# A Nanobody Against an Archelosaurian C-Type Lectin Domain

The target is a C-type lectin domain-containing protein from Archelosauria, possibly represented here by a single domain. The binder is a nanobody of 125 residues.

Target sequence: CPMDWRLHGDKCYWVSREYKTWNESHSDCITRGSQLLVMQDREELEALQDLTQGRAQFWVGLSCPSPGKAWTWLDGSQLDPTPQLLVPRLAEGNSCGVVRGNRIHSQSCSSALQWICQRD

Starting nanobody: EVQLVESGGGVVQPGGSLRLSCAASGFTISDYTMYWYRQAAGIERELIAAISNIGLLAYVDSVKGRFTISRDNSENTMYLQMNSLRAEDTGLYYCARRNPHRWGRRLPRSRRYSWGQGTLVTVSS

Predicted complex (target, then binder):
Amino acid sequence: CPMDWRLHGDKCYWVSREYKTWNESHSDCITRGSQLLVMQDREELEALQDLTQGRAQFWVGLSCPSPGKAWTWLDGSQLDPTPQLLVPRLAEGNSCGVVRGNRIHSQSCSSALQWICQRD
Amino acid sequence: EVQLVESGGGVVQPGGSLRLSCAASGFTISDYTMYWYRQAAGIERELIAAISNIGLLAYVDSVKGRFTISRDNSENTMYLQMNSLRAEDTGLYYCARRNPHRWGRRLPRSRRYSWGQGTLVTVSS
Repeated sequence: CPMDWRLHGDKCYWVSREYKTWNESHSDCITRGSQLLVMQDREELEALQDLTQGRAQFWVGLSCPSPGKAWTWLDGSQLDPTPQLLVPRLAEGNSCGVVRGNRIHSQSCSSALQWICQRD
Repeated sequence: EVQLVESGGGVVQPGGSLRLSCAASGFTISDYTMYWYRQAAGIERELIAAISNIGLLAYVDSVKGRFTISRDNSENTMYLQMNSLRAEDTGLYYCARRNPHRWGRRLPRSRRYSWGQGTLVTVSS
């Protein structure tokens, strides 16, 4: 992994120290040759606790831009409503996914938060 | 079966323009995040531009302001308009789709993307 990136499994992760909106965070990850984090399982969610050390909220690559639409990861997969994931079933428009602790939550996409990039 | 076919590459002088196309079949292009990567000889493929499944556009700094990613949903085709080309833009250009996952079923690195065959762009005087 590059300097200041952390290896876990077959991915490199980078946690911002800056605060940006979800759109700005997505663009920033791309400029680093990376993407906002698309989490694939519980083990990855648990590894984020070690990387963030229980810090506040961090943007991930999950969004729900319109009311009544499904929550969708940047890879096009829909969020599966499992007990490990704590997001509202009906999203208000312009809502985006965050990691906080060991759960996924929602916030207004216009909020300025830290974010996590991944590189495959 | 997912297929991506790039076209539009060629030889062009510095400062010139090219428009690359990525024709998609087996899926609806607007439902997925789509990417352009390029590969110069002897190096790994590098991401250059993305259009997300929600329509957000993003570029790496080296192409920002010169390249424009777009798509035509009626033709199921993505485009890369490349202006002000430089010698360092020479390479094989690929389009890619990020493949969807299921929670608890990790995709191995080799299956995270679907790739086209590439189209060659040569910038030389």

Residues are numbered sequentially along each chain, not by an antibody convention. All structures are computed, and every verdict on binding is a prediction from the modeled interface, not a measurement.

The starting design rests its CDR2 against a target helix, with binder Ala50, Ile54, Leu56 and Ala58 covering the face that runs from target Trp22 to Ile30. In CDR1, Tyr35 hydrogen-bonds to target Gln35. The long CDR3 places His101 and Trp103 beside target Met39 and Gln40, while its Arg98, Arg106 and Arg112 form salt bridges with acidic target residues. Each mutant is made from the best design so far, called the incumbent, and is compared with it.

## 1. Ile54Ser and Arg105Thr

Binder Ile54 lies against target Trp22, while Arg105 in CDR3 only grazes target Gln40. Once Ile54Ser and Arg105Thr are made, the binder is predicted to grip about as tightly as the starting design, which remains the incumbent.

Ser54 finds no lasting partner, although binder Leu47 gains contact with target Ser34, and binder Trp103 with target Leu79. The isoleucine's packing may be worth little, or these gains may offset its loss.

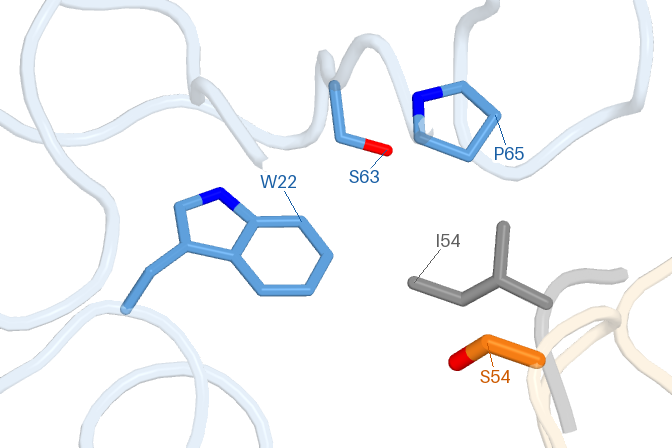
Ile54Ser near target Trp22, Ser63 and Pro65, with the old side chain in gray, the new one in orange and target residues in blue. Only one of the repeated predictions is pictured each time, with dashes for its possible hydrogen bonds; the text goes by what most predictions agree on, which may be fewer bonds.

## 2. Tyr35Phe and Tyr59Leu

Binder Tyr35 leans on target Gln35 and hydrogen-bonds to it; Tyr59 in CDR2 merely brushes target Ile30 and Thr31. The two mutations are expected to improve binding, and this mutant becomes the incumbent.

Phe35 keeps the packing without the hydrogen bond, Leu59 stays peripheral, and binder Arg98 loses its salt bridge to target Asp120. These contacts do not explain the gain, and neither mutation can be credited alone.

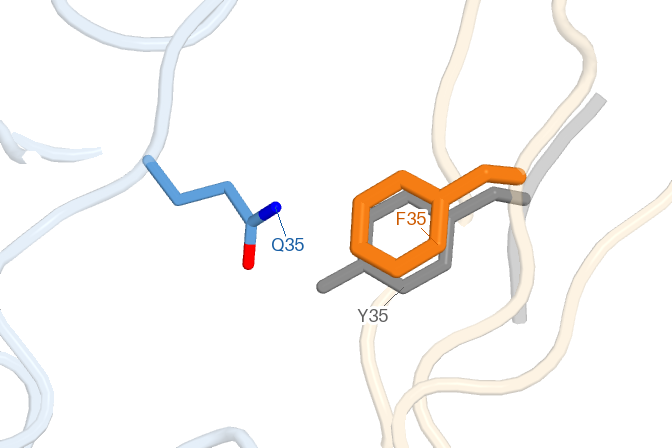
Binder Tyr35Phe beside target Gln35.

## 3. Phe35Tyr and Arg109Ala

Binder Phe35 rests on target Gln35. In CDR3, Arg109 lies against target Asp120 and hydrogen-bonds to its backbone, while its own backbone bonds to target Asp10. In the prediction, the double mutant performs on par with the incumbent and is not kept.

Tyr35 regains its hydrogen bond, and binder Arg98 its salt bridge. Ala109 lets go of target Asp120 but keeps the backbone bond, which needs no particular side chain. Unless their effects cancel, neither the hydroxyl nor this arginine seems decisive.

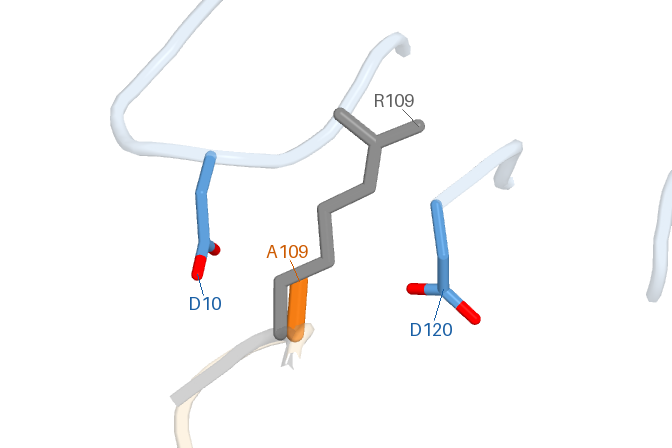
Arg109Ala with target Asp10 and Asp120.

## 4. Phe35Tyr and Trp103Phe

Binder Phe35 touches target Gln35, and Trp103 spreads over target Met39, Gln40, Asp41, Arg42, Asp80 and Leu85. With both replaced, the binder is predicted to hold the target more loosely, so the incumbent stands.

Tyr35 again forms its hydrogen bond, while Phe103 keeps most of the tryptophan's neighbors but misses target Asp80. Since Phe35Tyr is tolerated in mutant 3, the smaller ring at 103 is the likelier cause.

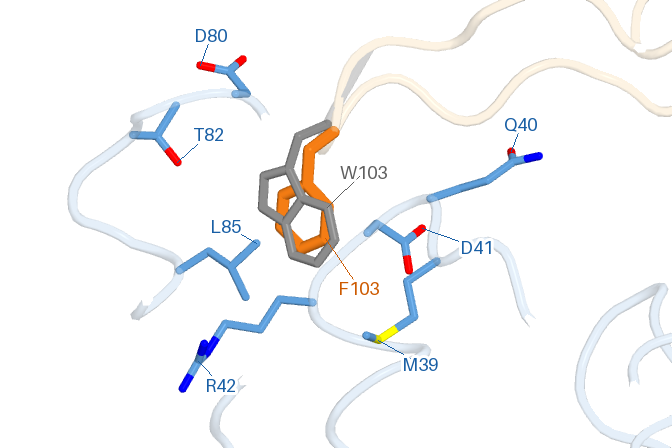
Trp103Phe among target Met39 to Arg42, Asp80 and Leu85.

## 5. Trp103Phe and Arg109Ala

Here the mutations replace binder Trp103, on the patch around target Gln40, and binder Arg109, on target Asp120. Together they are expected to weaken binding, and they are set aside.

Phe103 now reaches only target Gln40, Asp41 and Arg42, and Ala109 retains just its backbone bond. Trp103Phe is common to this mutant and the previous one, which suggests that a phenyl ring cannot cover this patch as the broader indole does.

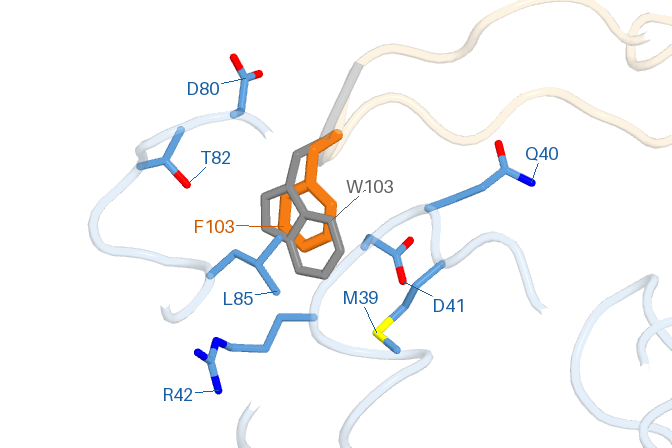
Trp103Phe with target Met39 to Arg42, Asp80, Thr82 and Leu85.

## 6. Phe35Thr and Trp103Lys

The binder gives up two aromatic rings: Phe35, on target Gln35, and Trp103, whose contacts include target Met39, Arg42 and Leu85. The mutant is computed to perform far worse than the incumbent and is discarded.

No reliable bound arrangement emerges, so new contacts cannot be assigned. A flexible, charged lysine is plausibly a poor substitute for a flat ring, though the small threonine may share the blame.

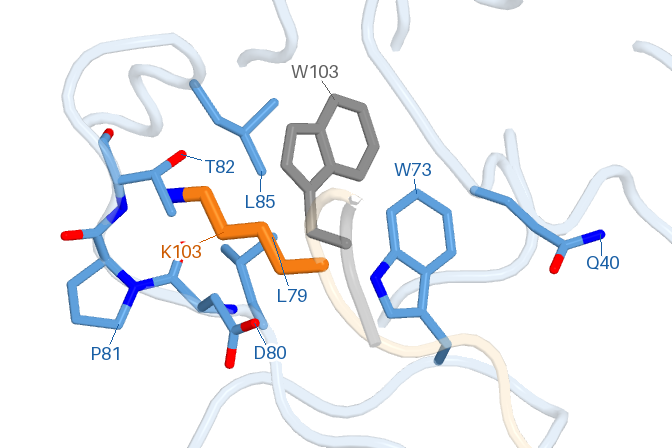
Trp103Lys, laid onto the earlier design's pose, near target Gln40, Trp73, Asp80 and Leu85.

## 7. Arg105Ser and Arg109Asn

Binder Arg105 scarcely meets target Gln40, whereas binder Arg109 engages target Asp10 and Asp120. Once both become small polar residues, the predicted grip is about as tight as before, and the incumbent is retained.

Ser105 stays at the margin. Asn109 preserves the backbone bond to target Asp10 and lies against both aspartates. Neither positive charge appears necessary, even with acidic neighbors close to position 109.

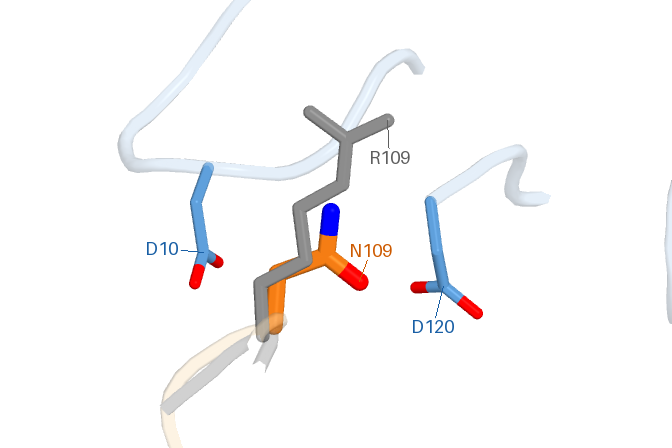
Arg109Asn beside target Asp10 and Asp120.

## 8. His101Asn and Trp103Tyr

Binder His101 nestles against target Gln40 and Trp73, hydrogen-bonding to target Asp75, Ser77 and the Met39 backbone. Binder Trp103 covers the adjoining patch. Mutating both is expected to weaken binding greatly, and the incumbent stays.

Tyr103 keeps much of the packing and adds bonds to the backbone of target Asp41 and Arg42. Asn101, however, hardly reaches the target, and binder Leu107 loses its backbone bond to target Gln40. Loss of the histidine's network probably matters, although its effect is not isolated.

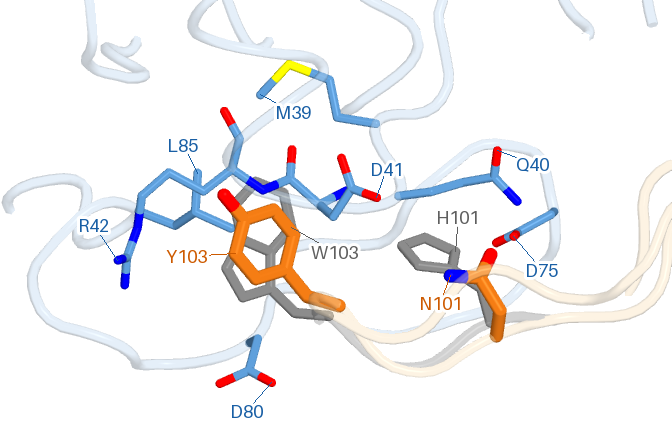
Trp103Tyr and His101Asn with target Met39 to Arg42, Asp75, Asp80 and Leu85.

## 9. Arg102Asn and Arg105Gln

These two CDR3 arginines make only glancing contact with target Gln40. In the model, the mutant performs on par with the incumbent, which keeps its place.

Asn102 and Gln105 are just as detached. Although they flank the closely engaged binder Trp103 and Gly104, these side chains seem to contribute little to recognition.

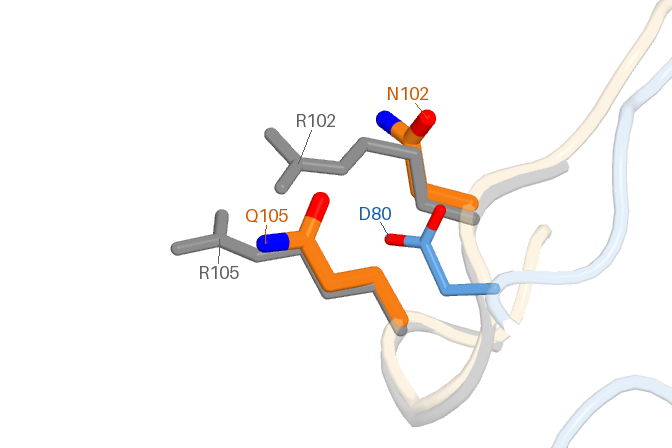
Arg102Asn and Arg105Gln, shown with target Asp80.

## 10. Asn53Phe and Trp103Asn

In CDR2, Asn53 hydrogen-bonds to the backbone of target Trp73 and touches target Leu74; binder Trp103 covers target Met39 to Arg42. After both mutations, the binder is predicted to grip far more loosely, and neither is carried forward.

The model cannot place this mutant with confidence. Asparagine offers much less packing surface than tryptophan, and a phenyl side chain cannot supply a hydrogen bond, so either mutation could be responsible.

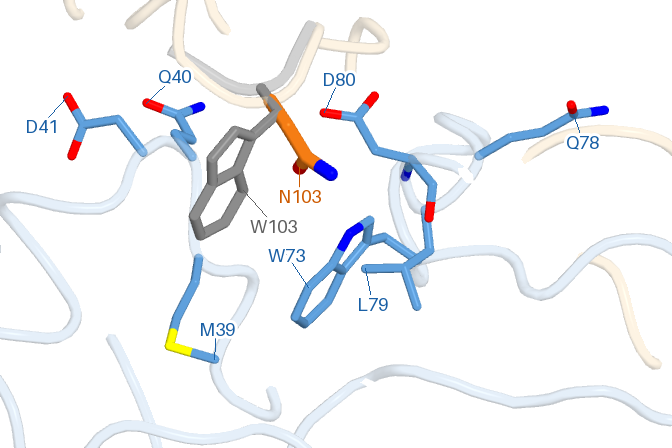
Trp103Asn near target Met39, Gln40, Asp41, Trp73 and Asp80.

## 11. Arg98Tyr and Arg109Tyr

Binder Arg98 hydrogen-bonds to target Gln35 and touches target Val38 and Asp75, with the positive charge of target Lys11 close by. Binder Arg109 contacts target Asp10 and Asp120. The two tyrosines are expected to improve binding, and this mutant becomes the incumbent.

Tyr98 hydrogen-bonds to target Gln35 and Gln118 and settles against target Gln35, Val38, Leu74 and Asp75. Tyr109 keeps the backbone bond and the packing of its predecessor. A neutral ring at 98 plausibly relieves charge repulsion while filling the site better. Other replacements at 109 appear to matter little, making Tyr98 the likelier contributor, though it is not tested alone.

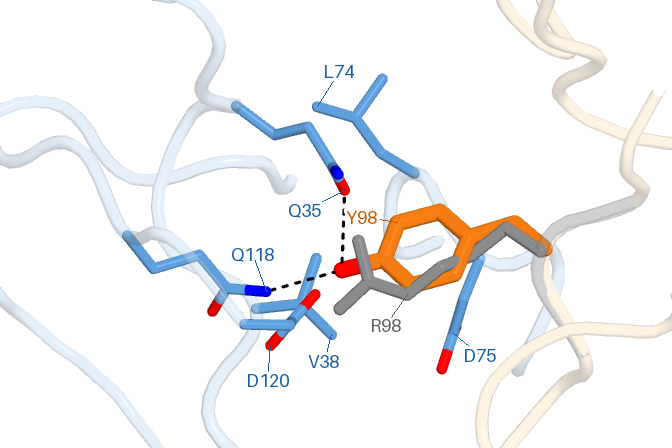
Arg98Tyr among target Gln35, Val38, Leu74, Asp75 and Gln118.

## 12. Tyr98Thr and His101Asn

Binder Tyr98 links target Gln35 and Gln118, while binder His101 links target Met39, Asp75 and Ser77. The mutant's predicted performance is far worse than the incumbent's, and it is dropped.

Thr98 contacts only target Asp75, and Asn101 holds only a backbone bond to target Ser77. Some CDR2 packing also disappears, as does the backbone bond from binder Leu107. Both replacements appear too short to span their sites.

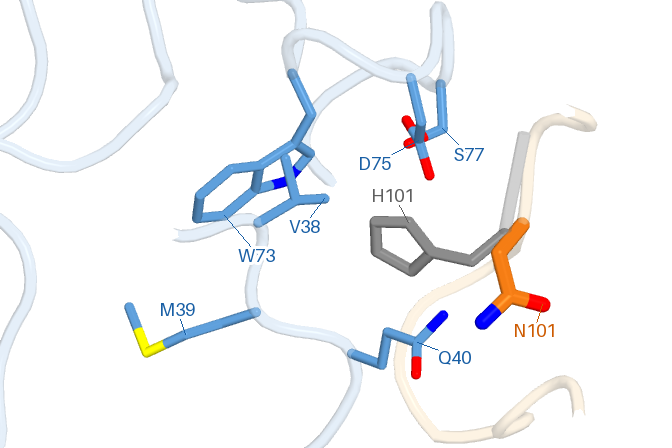
His101Asn with target Met39, Gln40, Trp73, Asp75 and Ser77.

## 13. Tyr98Ile and Pro100Leu

Binder Tyr98 fills the site by target Val38 and Gln118, and binder Pro100 rests on target Ser77. With isoleucine and leucine in their places, the computed grip is far looser, so the incumbent is unchanged.

Ile98 touches only target Asp75. Leu100 meets target Gly76 and Ser77, but binder His101 loses its backbone bond to target Asp75. Hydrophobicity alone may not suffice at 98, and removing the rigid proline may also disturb the loop.

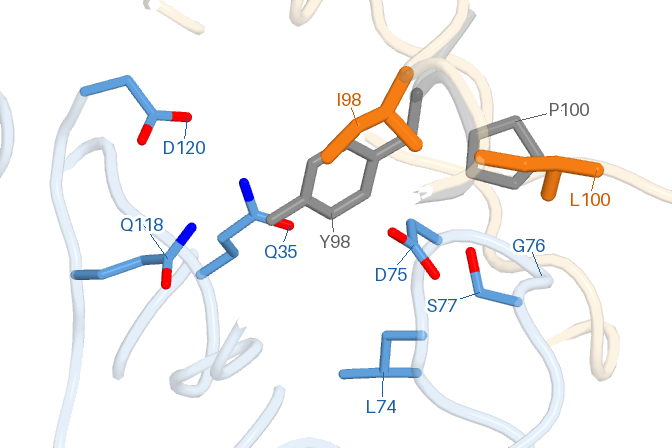
Tyr98Ile and Pro100Leu near target Gln35, Leu74 to Ser77 and Gln118.

## 14. Leu59Gln and Asn99His

Binder Leu59 skims target Ile30 and Thr31, and Asn99 in CDR3 has only marginal contact with target Asp75. The mutations are expected to weaken binding and are not adopted.

Both new residues remain at the fringe, and binder Pro100 even gains contact with target Gly76. The contacts do not account for the loss; an effect on loop shape is one possibility.

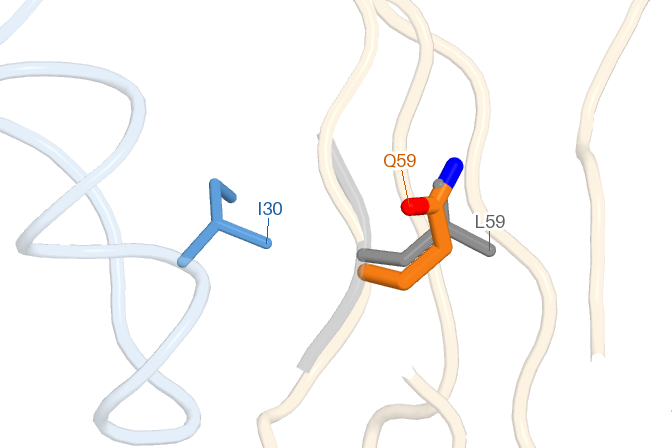
Leu59Gln beside target Ile30.

## 15. Leu57Thr and Leu107Phe

Leu57 in CDR2 grazes target Ser27, while Leu107 in CDR3 bonds through its backbone to target Gln40. The mutant is predicted to perform worse than the incumbent, so both leucines stay.

Thr57 and Phe107 reproduce the old contacts, but binder Leu56 parts from target His26. This hints at a shift in CDR2 without clearly explaining the result.

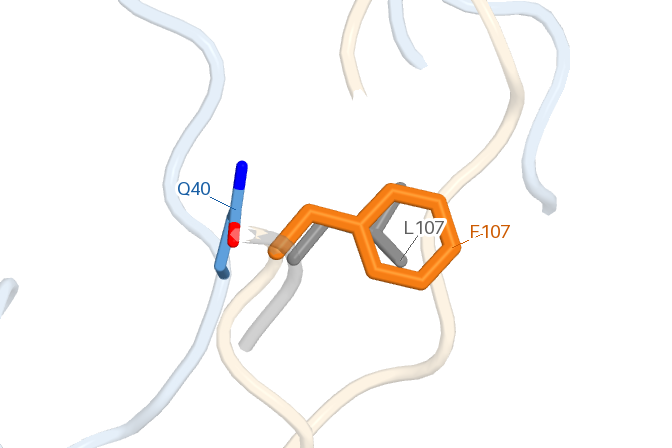
Leu107Phe beside target Gln40.

## 16. Leu59Tyr and Arg112Tyr

Binder Leu59, at the edge of target Ile30 and Thr31, reverts to tyrosine. Arg112 in CDR3, which forms salt bridges with target Asp10 and Asp120, becomes tyrosine too. Once both mutations are made, the binder is predicted to grip more tightly, and it becomes the incumbent.

Tyr59 remains peripheral. Tyr112 lies against target Lys11 and Gln40 and hydrogen-bonds to both. Binder Tyr109 gains packing with target Lys11 and Arg119, while binder Tyr113 releases target Asp120. A neutral aromatic residue may suit this surface of mixed charge better than arginine does, although the reversion could also contribute.

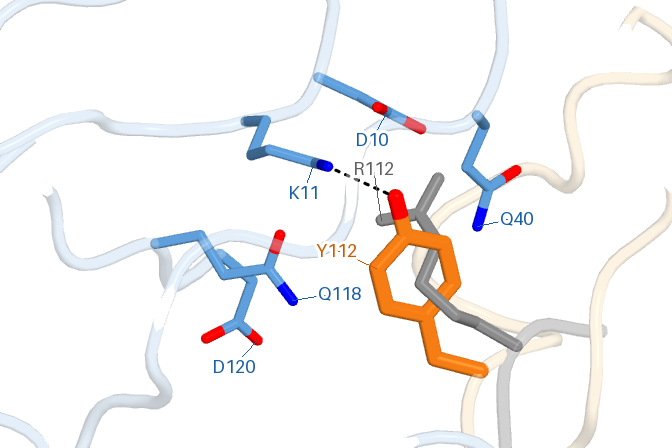
Arg112Tyr among target Asp10, Lys11, Gln40 and Asp120.

## 17. Phe35His and Trp103Asp

Binder Phe35 sits on target Gln35, and binder Trp103 covers target Met39 to Arg42 and Leu85. Replacing them with histidine and aspartate is expected to weaken binding severely, and the incumbent is kept.

The mutant has no trustworthy modeled placement. Aspartate would remove the broad ring and bring a negative charge near target Asp41, a plausible penalty that cannot be separated from the effect of binder His35.

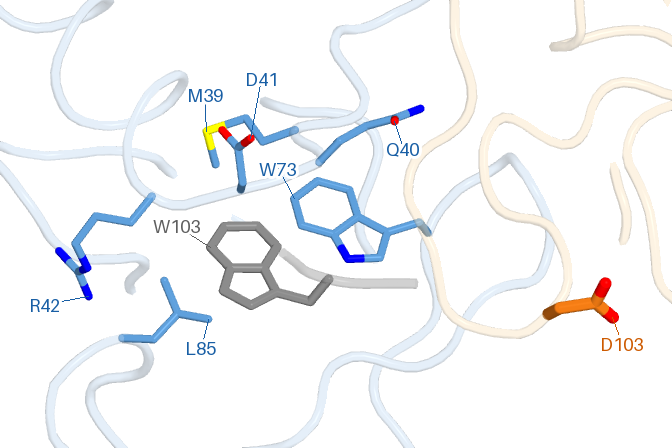
Trp103Asp, laid onto the earlier design's pose, with target Met39 to Arg42, Trp73 and Leu85.

## The Resulting Design

Mutant 16 is the best design overall. It differs from the start by Tyr35Phe, Arg98Tyr, Arg109Tyr and Arg112Tyr, and it is predicted to bind far better, with a confidently modeled interface.

Final sequence: EVQLVESGGGVVQPGGSLRLSCAASGFTISDYTMFWYRQAAGIERELIAAISNIGLLAYVDSVKGRFTISRDNSENTMYLQMNSLRAEDTGLYYCARYNPHRWGRRLPYSRYYSWGQGTLVTVSS

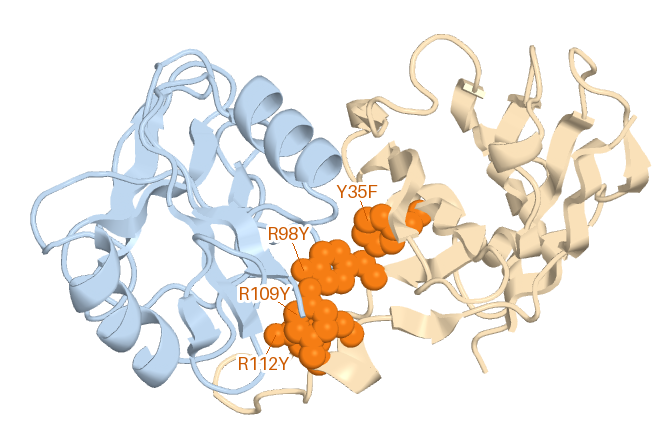
The whole final complex, with the target in pale blue, the binder in pale orange and the side chains that differ from the start as orange spheres.

## What the Target Asks of a Binder

The predictions favor an interface carried by CDR3. Binder position 103 is best served by tryptophan, whose broad ring covers target Met39 to Arg42 and Leu85. Position 101 suits histidine, which joins target Met39, Asp75 and Ser77 through hydrogen bonds. Position 98 suits tyrosine, which combines packing against target Val38 and Leu74 with a bond to target Gln118. Every mutant that replaces one of these three residues is predicted to bind worse, although each carries a second mutation.

Near target Lys11, the favored designs have tyrosine in place of arginine at binder positions 98 and 112, even at the cost of salt bridges. Binder position 109 is more permissive, keeping its backbone bond with each side chain tried. Position 35 accepts phenylalanine or tyrosine, while 54, 102 and 105 tolerate the neutral polar residues tested.

The predictions argue against smaller or charged residues at binder position 103 and against shorter ones at 98 and 101. They also counsel care with binder Leu57, Asn99, Pro100 and Leu107, and with glutamine at 59, since a side chain that makes little contact is not necessarily free to change.